The target is the bacterial endoribonuclease YbeY.

Target sequence: MPLLINDSNIKIKSINKTLLKKTLIKTMEYLNIENRHIDITFINDSQMKMLNRKYAKKNISTDVLSFSVEGYDKELLGNIFISLNYAKKNTFNNSNSLVKEVKILCIHGILHLLGYDHSNKKSEKVMFDLQEKLYEKFR

Starting minibinder sequence: DSLLDSIIKIVEEILKFKKKSDDLLLLLLQLSGSLKRFAETNPEFKKQYKAVQKIVSSFMDDDDDDDDNDKTFKKFKKHFQKLKKTLKKMKKQ

This is the structural model for those sequences.
């Protein structure tokens, strides 16, 4: 199965997991990675802050982290960790629904696993333009 | 088989830890995803998966109480040692 949505740690009761999975599998097909596996896991704020401290440049709270996996499973492209609570907080600051916010974070994480970044304005525009296109195409 | 081998390797790395750390948290979260995927095609493994999920979910809930870390961590490792034995038995079958 190309995509796992793991909410065993943090439940995503208000989001239809079947529909989310379907959207993201279509996104993977468009990106030509449907033969790889991606695991998406929802975590709490404390777990996100700990991972950010070690694996992001600073102790910065983020909504999503992506980890490429080497040496454990050749089919697994990587892990994506999403803080549901930070996603909910973002919906207060933008007009996105929680479902839209989670879809965007998942797509963002997938693009990071593929090597996209936003370290400068050019790479940022390329990545966010593609992110928006993918969301709109498979919303 | 590739997924089962990966899970066994992750559990073996977890067993090398002597205390809680950020690296251990990452391994536990990776294990959680891999075990969920494995249990979807191995329903007999569902109880073991749920037991591990409970450990993963409670991992960061402590106040990191120093004096009981060794006892809690010993129980933690015992669970993963049992999991490793079960997985290796499944691999031989």
């Amino acid at each position: 199965m190309p995509l796992l949505i793991n909410d065993s740690n943090i439940k995503i009761k208000s989001i239809n997991k079947t529909l989310l999975k379907k959207t993201l599998i279509k996104t993977m097909e468009y990106l030509n990675i449907e033969n790889r596996h991606i695991d998406i896991t929802f975590i709490n704020d404390s777990q996100m802050k700990m991972l950010n401290r070690k694996y992001a440049k600073k102790n910065i709270s983020t909504d999503v982290l992506s980890f490429s996996v080497e040496g454990y499973d050749k089919e697994l492209l990587g892990n994506i960790f999403i803080s549901l609570n930070y996603a909910k907080k973002n919906t207060f600051n933008n007009s996105n629904s929680l479902v839209k916010e989670v879809k965007i974070l998942c797509i963002h994480g997938i693009l990071h696993l593929l090597g996209y970044d936003h370290s400068n304005k050019k790479s940022e525009k390329v990545m966010f333009d593609l992110q928006e296109k993918l969301y709109e195409k498979f919303r | 088989d590739s997924l089962l081998d990966s899970i066994i390797k992750i559990v073996e790395e977890i067993l090398k830890f002597k205390k809680k750390s950020d690296d251990l948290l990452l391994l536990l979260l990776q294990l959680s995803g891999s075990l969920k995927r494995f249990a979807e095609t191995n329903p007999e493994f569902k109880k073991q998966y749920k037991a591990v999920q409970k450990i993963v979910s409670s991992f960061m809930d402590d106040d990191d109480d120093d004096d009981d870390n060794d006892k809690t961590f010993k129980k933690f490792k015992k669970h993963f040692q049992k999991l490793k034995k079960t997985l290796k038995k499944m691999k031989k079958q």

Every structure and effect on binding here is computed, reflecting a prediction model's judgment of the interface rather than a measurement.

Q: What does Arg37Asn, in the binder's second helix, do to the starting design?

A: It is predicted to destabilize the complex greatly. Arg37 hydrogen-bonds to the backbone of target Met1 and Ile38, lies against Leu4 and His37, and forms a salt bridge with Asp39. Short, neutral asparagine probably cannot replace that network, and no reliable pose emerges.

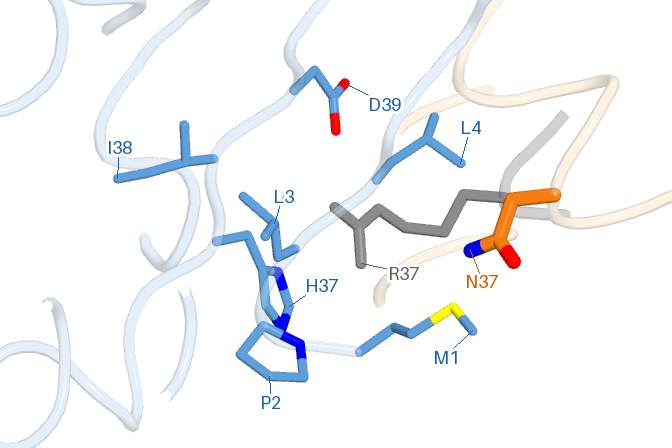
Arg37Asn (old side chain gray, new orange) beside target Met1, Ile38 and Asp39 (blue). Here and below, any dashes link polar atoms that lie close in one sampled model; the text goes by what most predictions agree on, which may be fewer bonds.

Q: How does Ser34Asp + Arg37Leu, in the same helix, fare?

A: Strong destabilization is predicted, with no dependable pose. Leucine cannot make arginine's polar bonds, and replacing Ser34, which grazes target Asp39, may bring like charges together. Their separate effects are unknown.

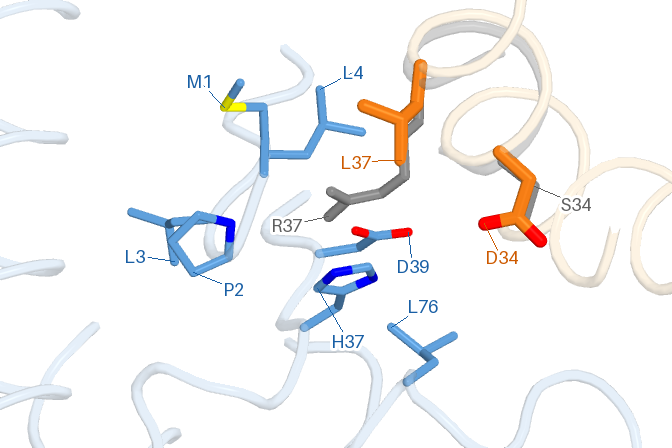
Ser34Asp + Arg37Leu laid onto the earlier pose, near target His37 and Asp39.

Q: What about Glu13Phe + Leu25Met, in the first and second helices?

A: This candidate is predicted to destabilize the complex. Phe13 rests on target Tyr72, which glutamate only brushed, but Met25 keeps just Met50 of leucine's target partners Gln47, Met50 and Leu51. Branched leucine may fit that helical surface better.

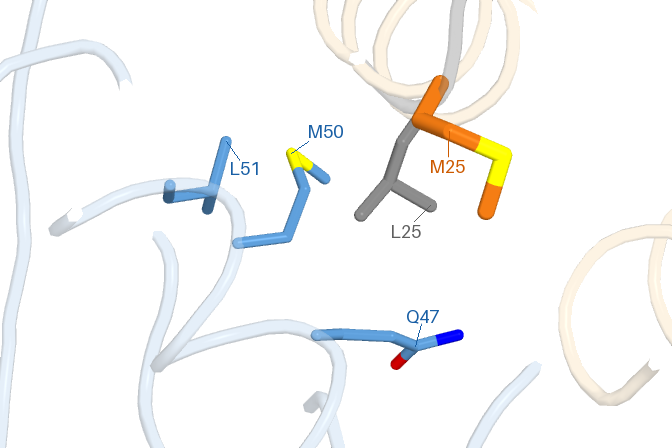
Leu25Met beside target Gln47, Met50 and Leu51.

Q: What follows from Phe59Ile, in the third helix?

A: It is predicted to stabilize the complex, and this candidate becomes the current lead. Neither side chain steadily touches the target. Binder Ser6 gains contact with target Asp73, while links to target Tyr55 and Met50 drop away elsewhere, so the contacts offer no clear explanation.

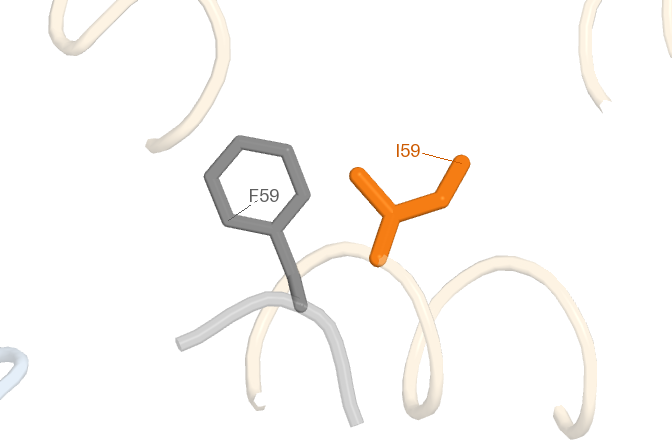
Phe59Ile, with no target residue close enough to draw.

Q: With Ile59 carried forward, what does second-helix Asp22Met do?

A: The complex is predicted to be much less stable. Asp22 touches target Met50 and pairs with Arg53, whereas uncharged methionine meets Tyr55 in a shifted pose. The salt bridge may help position the binder.

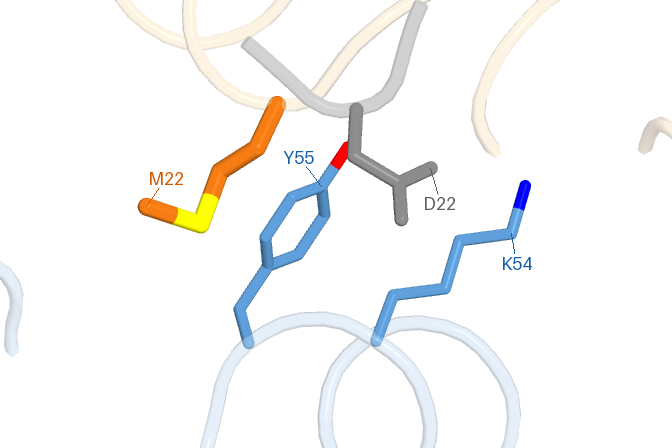
Asp22Met near target Lys54 and Tyr55, with the old binder laid onto the new pose.

Q: How does third-helix Asp61Ala compare with the current lead?

A: Predicted stability is essentially unchanged, so the substitution is not kept. Neither residue holds a steady target contact, although neighboring binder Met60 now reaches target Asn9.

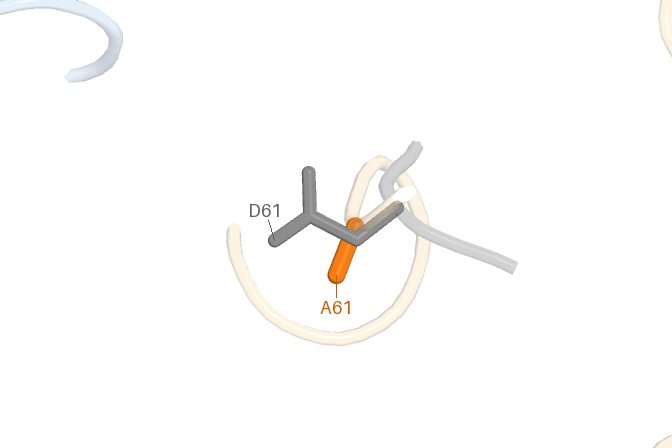
Asp61Ala, with no target residue within drawing range.

Q: What happens with Arg37Lys?

A: It is predicted to destabilize the complex severely. Lysine retains the salt bridge to target Asp39 and contact with Leu4, but loses the backbone hydrogen bonds to Met1 and Ile38. Charge alone seems insufficient: arginine's broad guanidinium group can engage several acceptors at once.

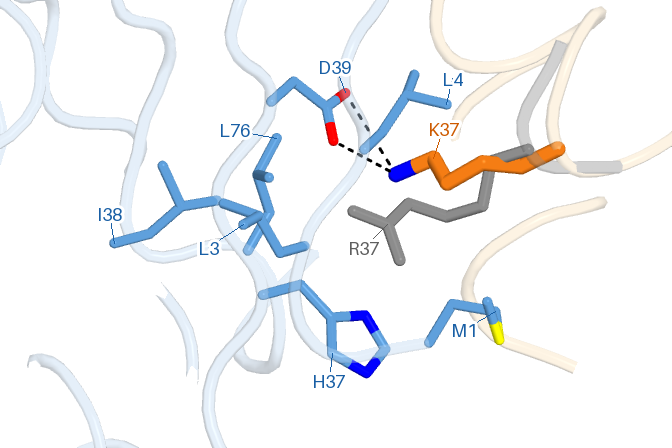
Arg37Lys among target Met1, Leu4, Ile38 and Asp39.

Q: What is the effect of Gln30Asn, in the second helix?

A: Destabilization is predicted. Gln30 hydrogen-bonds to target Asn79, while asparagine, one carbon shorter, sits against Val69 and Leu76. The pose shifts and binder Asp22 loses its salt bridge to target Arg53, so the cost may come from the wider rearrangement.

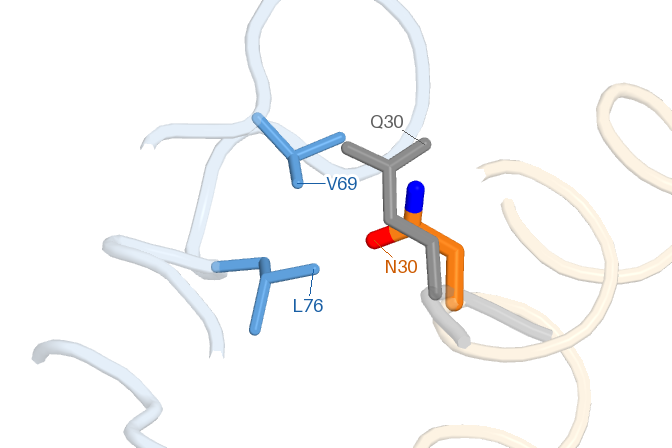
Gln30Asn near target Val69 and Leu76, with the old binder laid onto the new pose.

Q: How does Arg37Trp + Met60Leu, spanning the second and third helices, perform?

A: The pair is predicted to destabilize the complex greatly. Tryptophan covers target Met1 through Leu4 and His37, but lacks arginine's hydrogen bonds and salt bridge. Binder position 60 only skims the target either way, making those missing bonds the likelier cause.

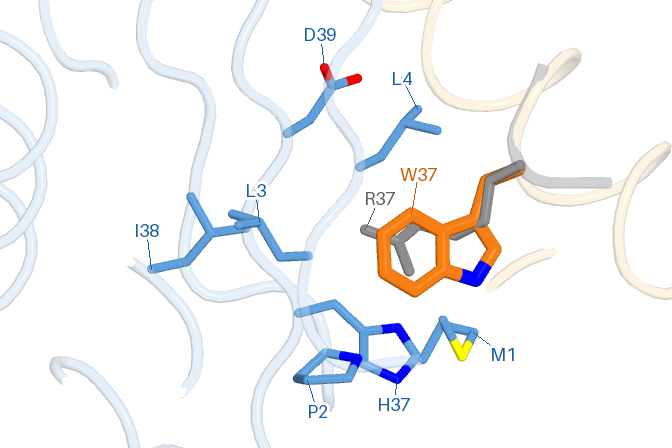
Arg37Trp beside target Met1 through Leu4, His37 and Asp39.

Q: And Leu26Ile + Tyr49Gln, in those same helices?

A: A large loss of stability is predicted. Leu26 nestles among target Leu51, Tyr55, Phe67 and Phe81; isoleucine, branching nearer the backbone, misses Phe81. Gln49 also loses tyrosine's hydrogen bond to target Ser8. Either loss could contribute.

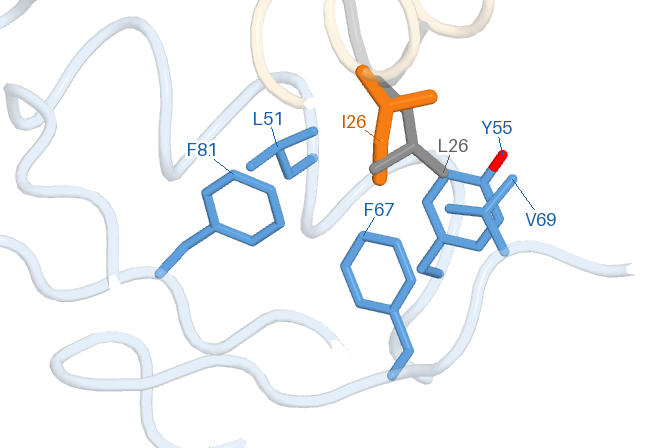
Leu26Ile among target Leu51, Tyr55, Phe67 and Phe81.

Q: What comes of Gly33Ala + Ser57Asn, also in the second and third helices?

A: This candidate is predicted to stabilize the complex and becomes the current lead. Alanine's methyl group meets target Asp39, which glycine scarcely reached. Where serine had no steady contact, Asn57 hydrogen-bonds to target Asn9 and the Ser8 backbone. Either substitution may help, and the gain comes despite binder Gln30 losing its bond to target Asn79.

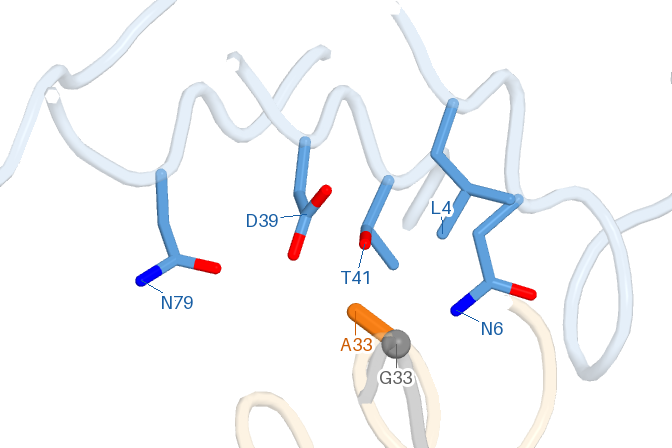
Gly33Ala near target Leu4, Asn6 and Asp39.

Q: With Ala33 and Asn57 carried forward too, what does Leu25Glu + Arg37Phe do?

A: It is predicted to destabilize the complex sharply, leaving no trustworthy pose. Glutamate would put charge against hydrophobic target Met50 and Leu51, and phenylalanine cannot supply arginine's polar bonds. Both are plausible liabilities.

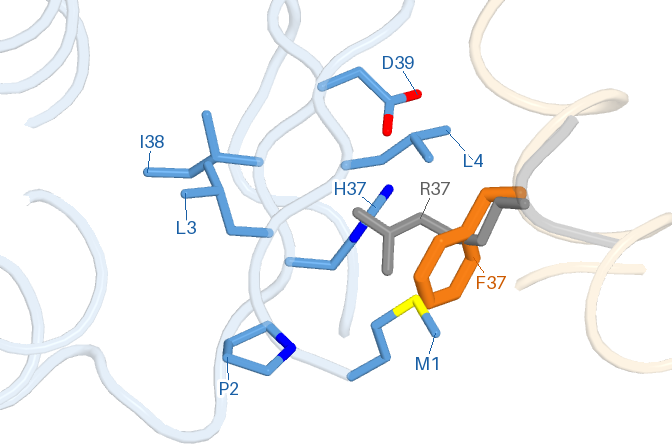
Arg37Phe beside target Met1, His37, Ile38 and Asp39.

Q: How does Glu13Arg + Gln53Phe, in the first and third helices, turn out?

A: The complex is predicted to lose stability. Arg13 adds a hydrogen bond to target Tyr72, and Phe53 touches target Ser8 as glutamine did. However, binder Asn57 and Met60 lose hold of target Asn9, perhaps because the bulky ring disturbs the fit along that loop.

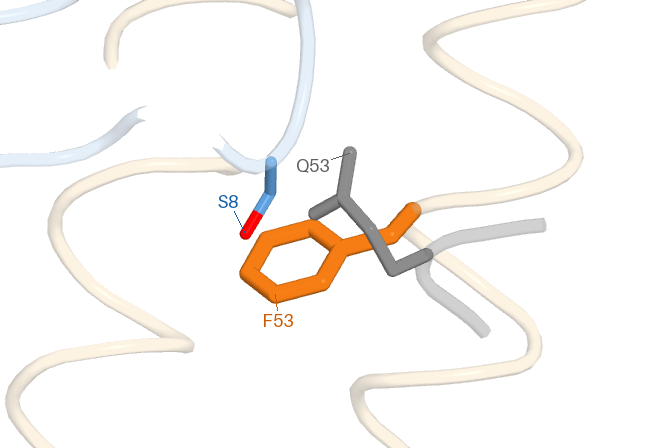
Gln53Phe beside target Ser8.

Q: What does Ala33Leu do?

A: Severe destabilization is predicted, and the binder cannot be placed reliably. Alanine already lies against target Asp39, so there is probably room for a methyl group but not for leucine.

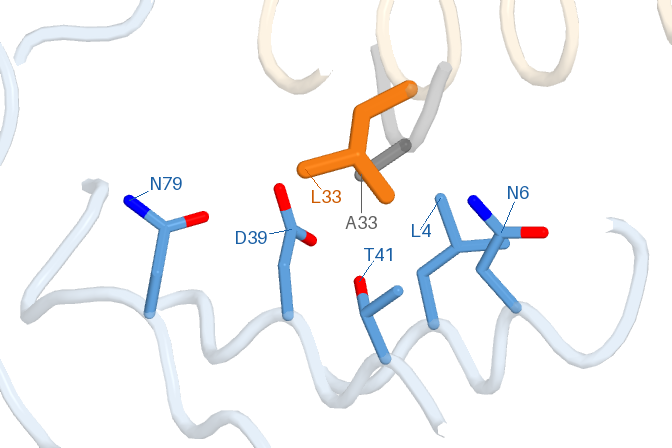
Ala33Leu near target Asn6, Asp39, Thr41 and Asn79.

Q: How does Leu26Lys fare?

A: It is predicted to destabilize the complex greatly. Lysine keeps target Tyr55 and Phe67 but loses Leu51 and Phe81. The pose shifts, and binder Asp22 and Asp23 lose their salt bridges. This hydrophobic patch probably tolerates charge poorly and prefers leucine's shape.

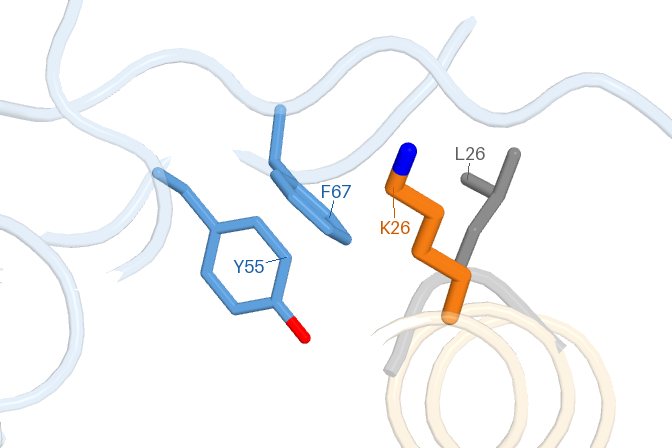
Leu26Lys near target Tyr55 and Phe67, with the old binder laid onto the new pose.

Q: What about Asp22Leu + Thr41Met, both in the second helix?

A: Together they are predicted to destabilize the complex. Leu22 touches target Met50, Leu51 and Lys54 but gives up the Arg53 salt bridge, while binder position 41 has no steady contact either way. As with Asp22Met, nonpolar contact seems a poor trade for the charge pair.

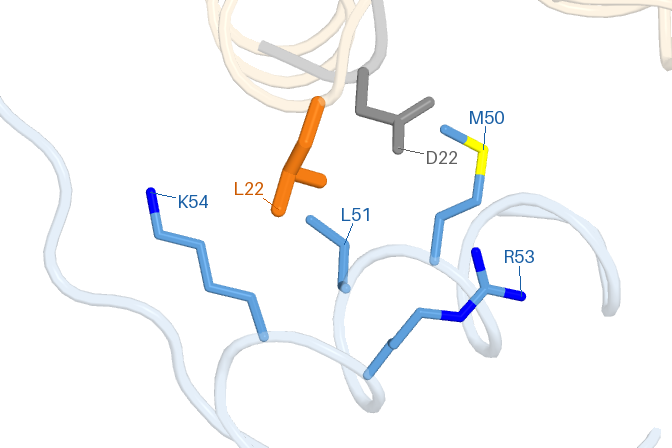
Asp22Leu beside target Met50, Leu51, Arg53 and Lys54.

Q: What results from Leu3Gly + Met60Lys, in the first and third helices?

A: Lower stability is predicted. Gly3 drops a marginal contact with target Asp73 and may loosen its helix. Lys60 loses methionine's contact with target Asn9, and binder Asn57 loses its bond to the target's Ser8 backbone. A new salt bridge from binder Asp61 to target Arg53 apparently does not compensate.

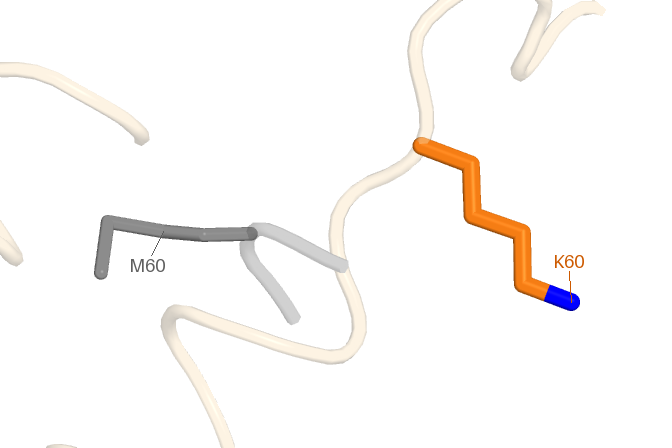
Met60Lys, with the old binder laid onto the new pose and no target residue close enough to draw.

The best design overall carries Gly33Ala + Ser57Asn + Phe59Ile and is predicted to form a far more stable complex than the starting design, with a confidently modelled interface.

Final sequence: DSLLDSIIKIVEEILKFKKKSDDLLLLLLQLSASLKRFAETNPEFKKQYKAVQKIVNSIMDDDDDDDDNDKTFKKFKKHFQKLKKTLKKMKKQ

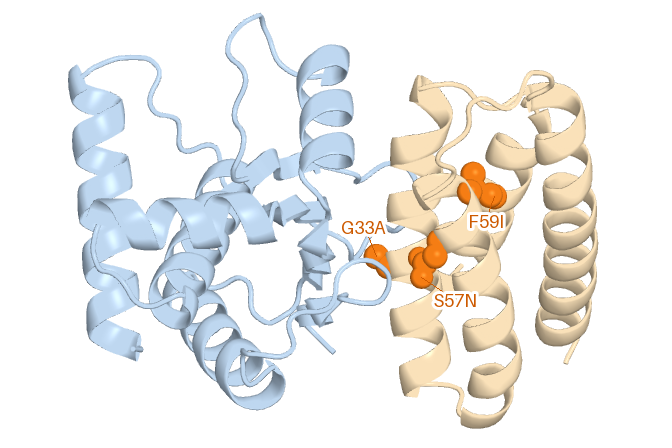
The final complex, with the target pale blue, the binder pale orange and the substituted side chains as orange spheres.

The predictions favor an interface built on the binder's second helix. Arg37 joins target Asp39 to nearby backbone groups, and even lysine cannot stand in for it. Leu25 and Leu26 suit the hydrophobic surface around target Leu51 and Phe81, alongside binder Leu29, which is never varied. Acidic Asp22 complements target Arg53, and position 33 calls for a small side chain. Ala33 is favored in combination with Asn57, whose amide bonds to the target's Ser8–Asn9 loop, while Ile59 helps without steady target contact. The predictions argue against replacing binder Arg37, adding bulk at 33, putting charge at 26, shortening Gln30, or trading Asp22 for a hydrophobic residue.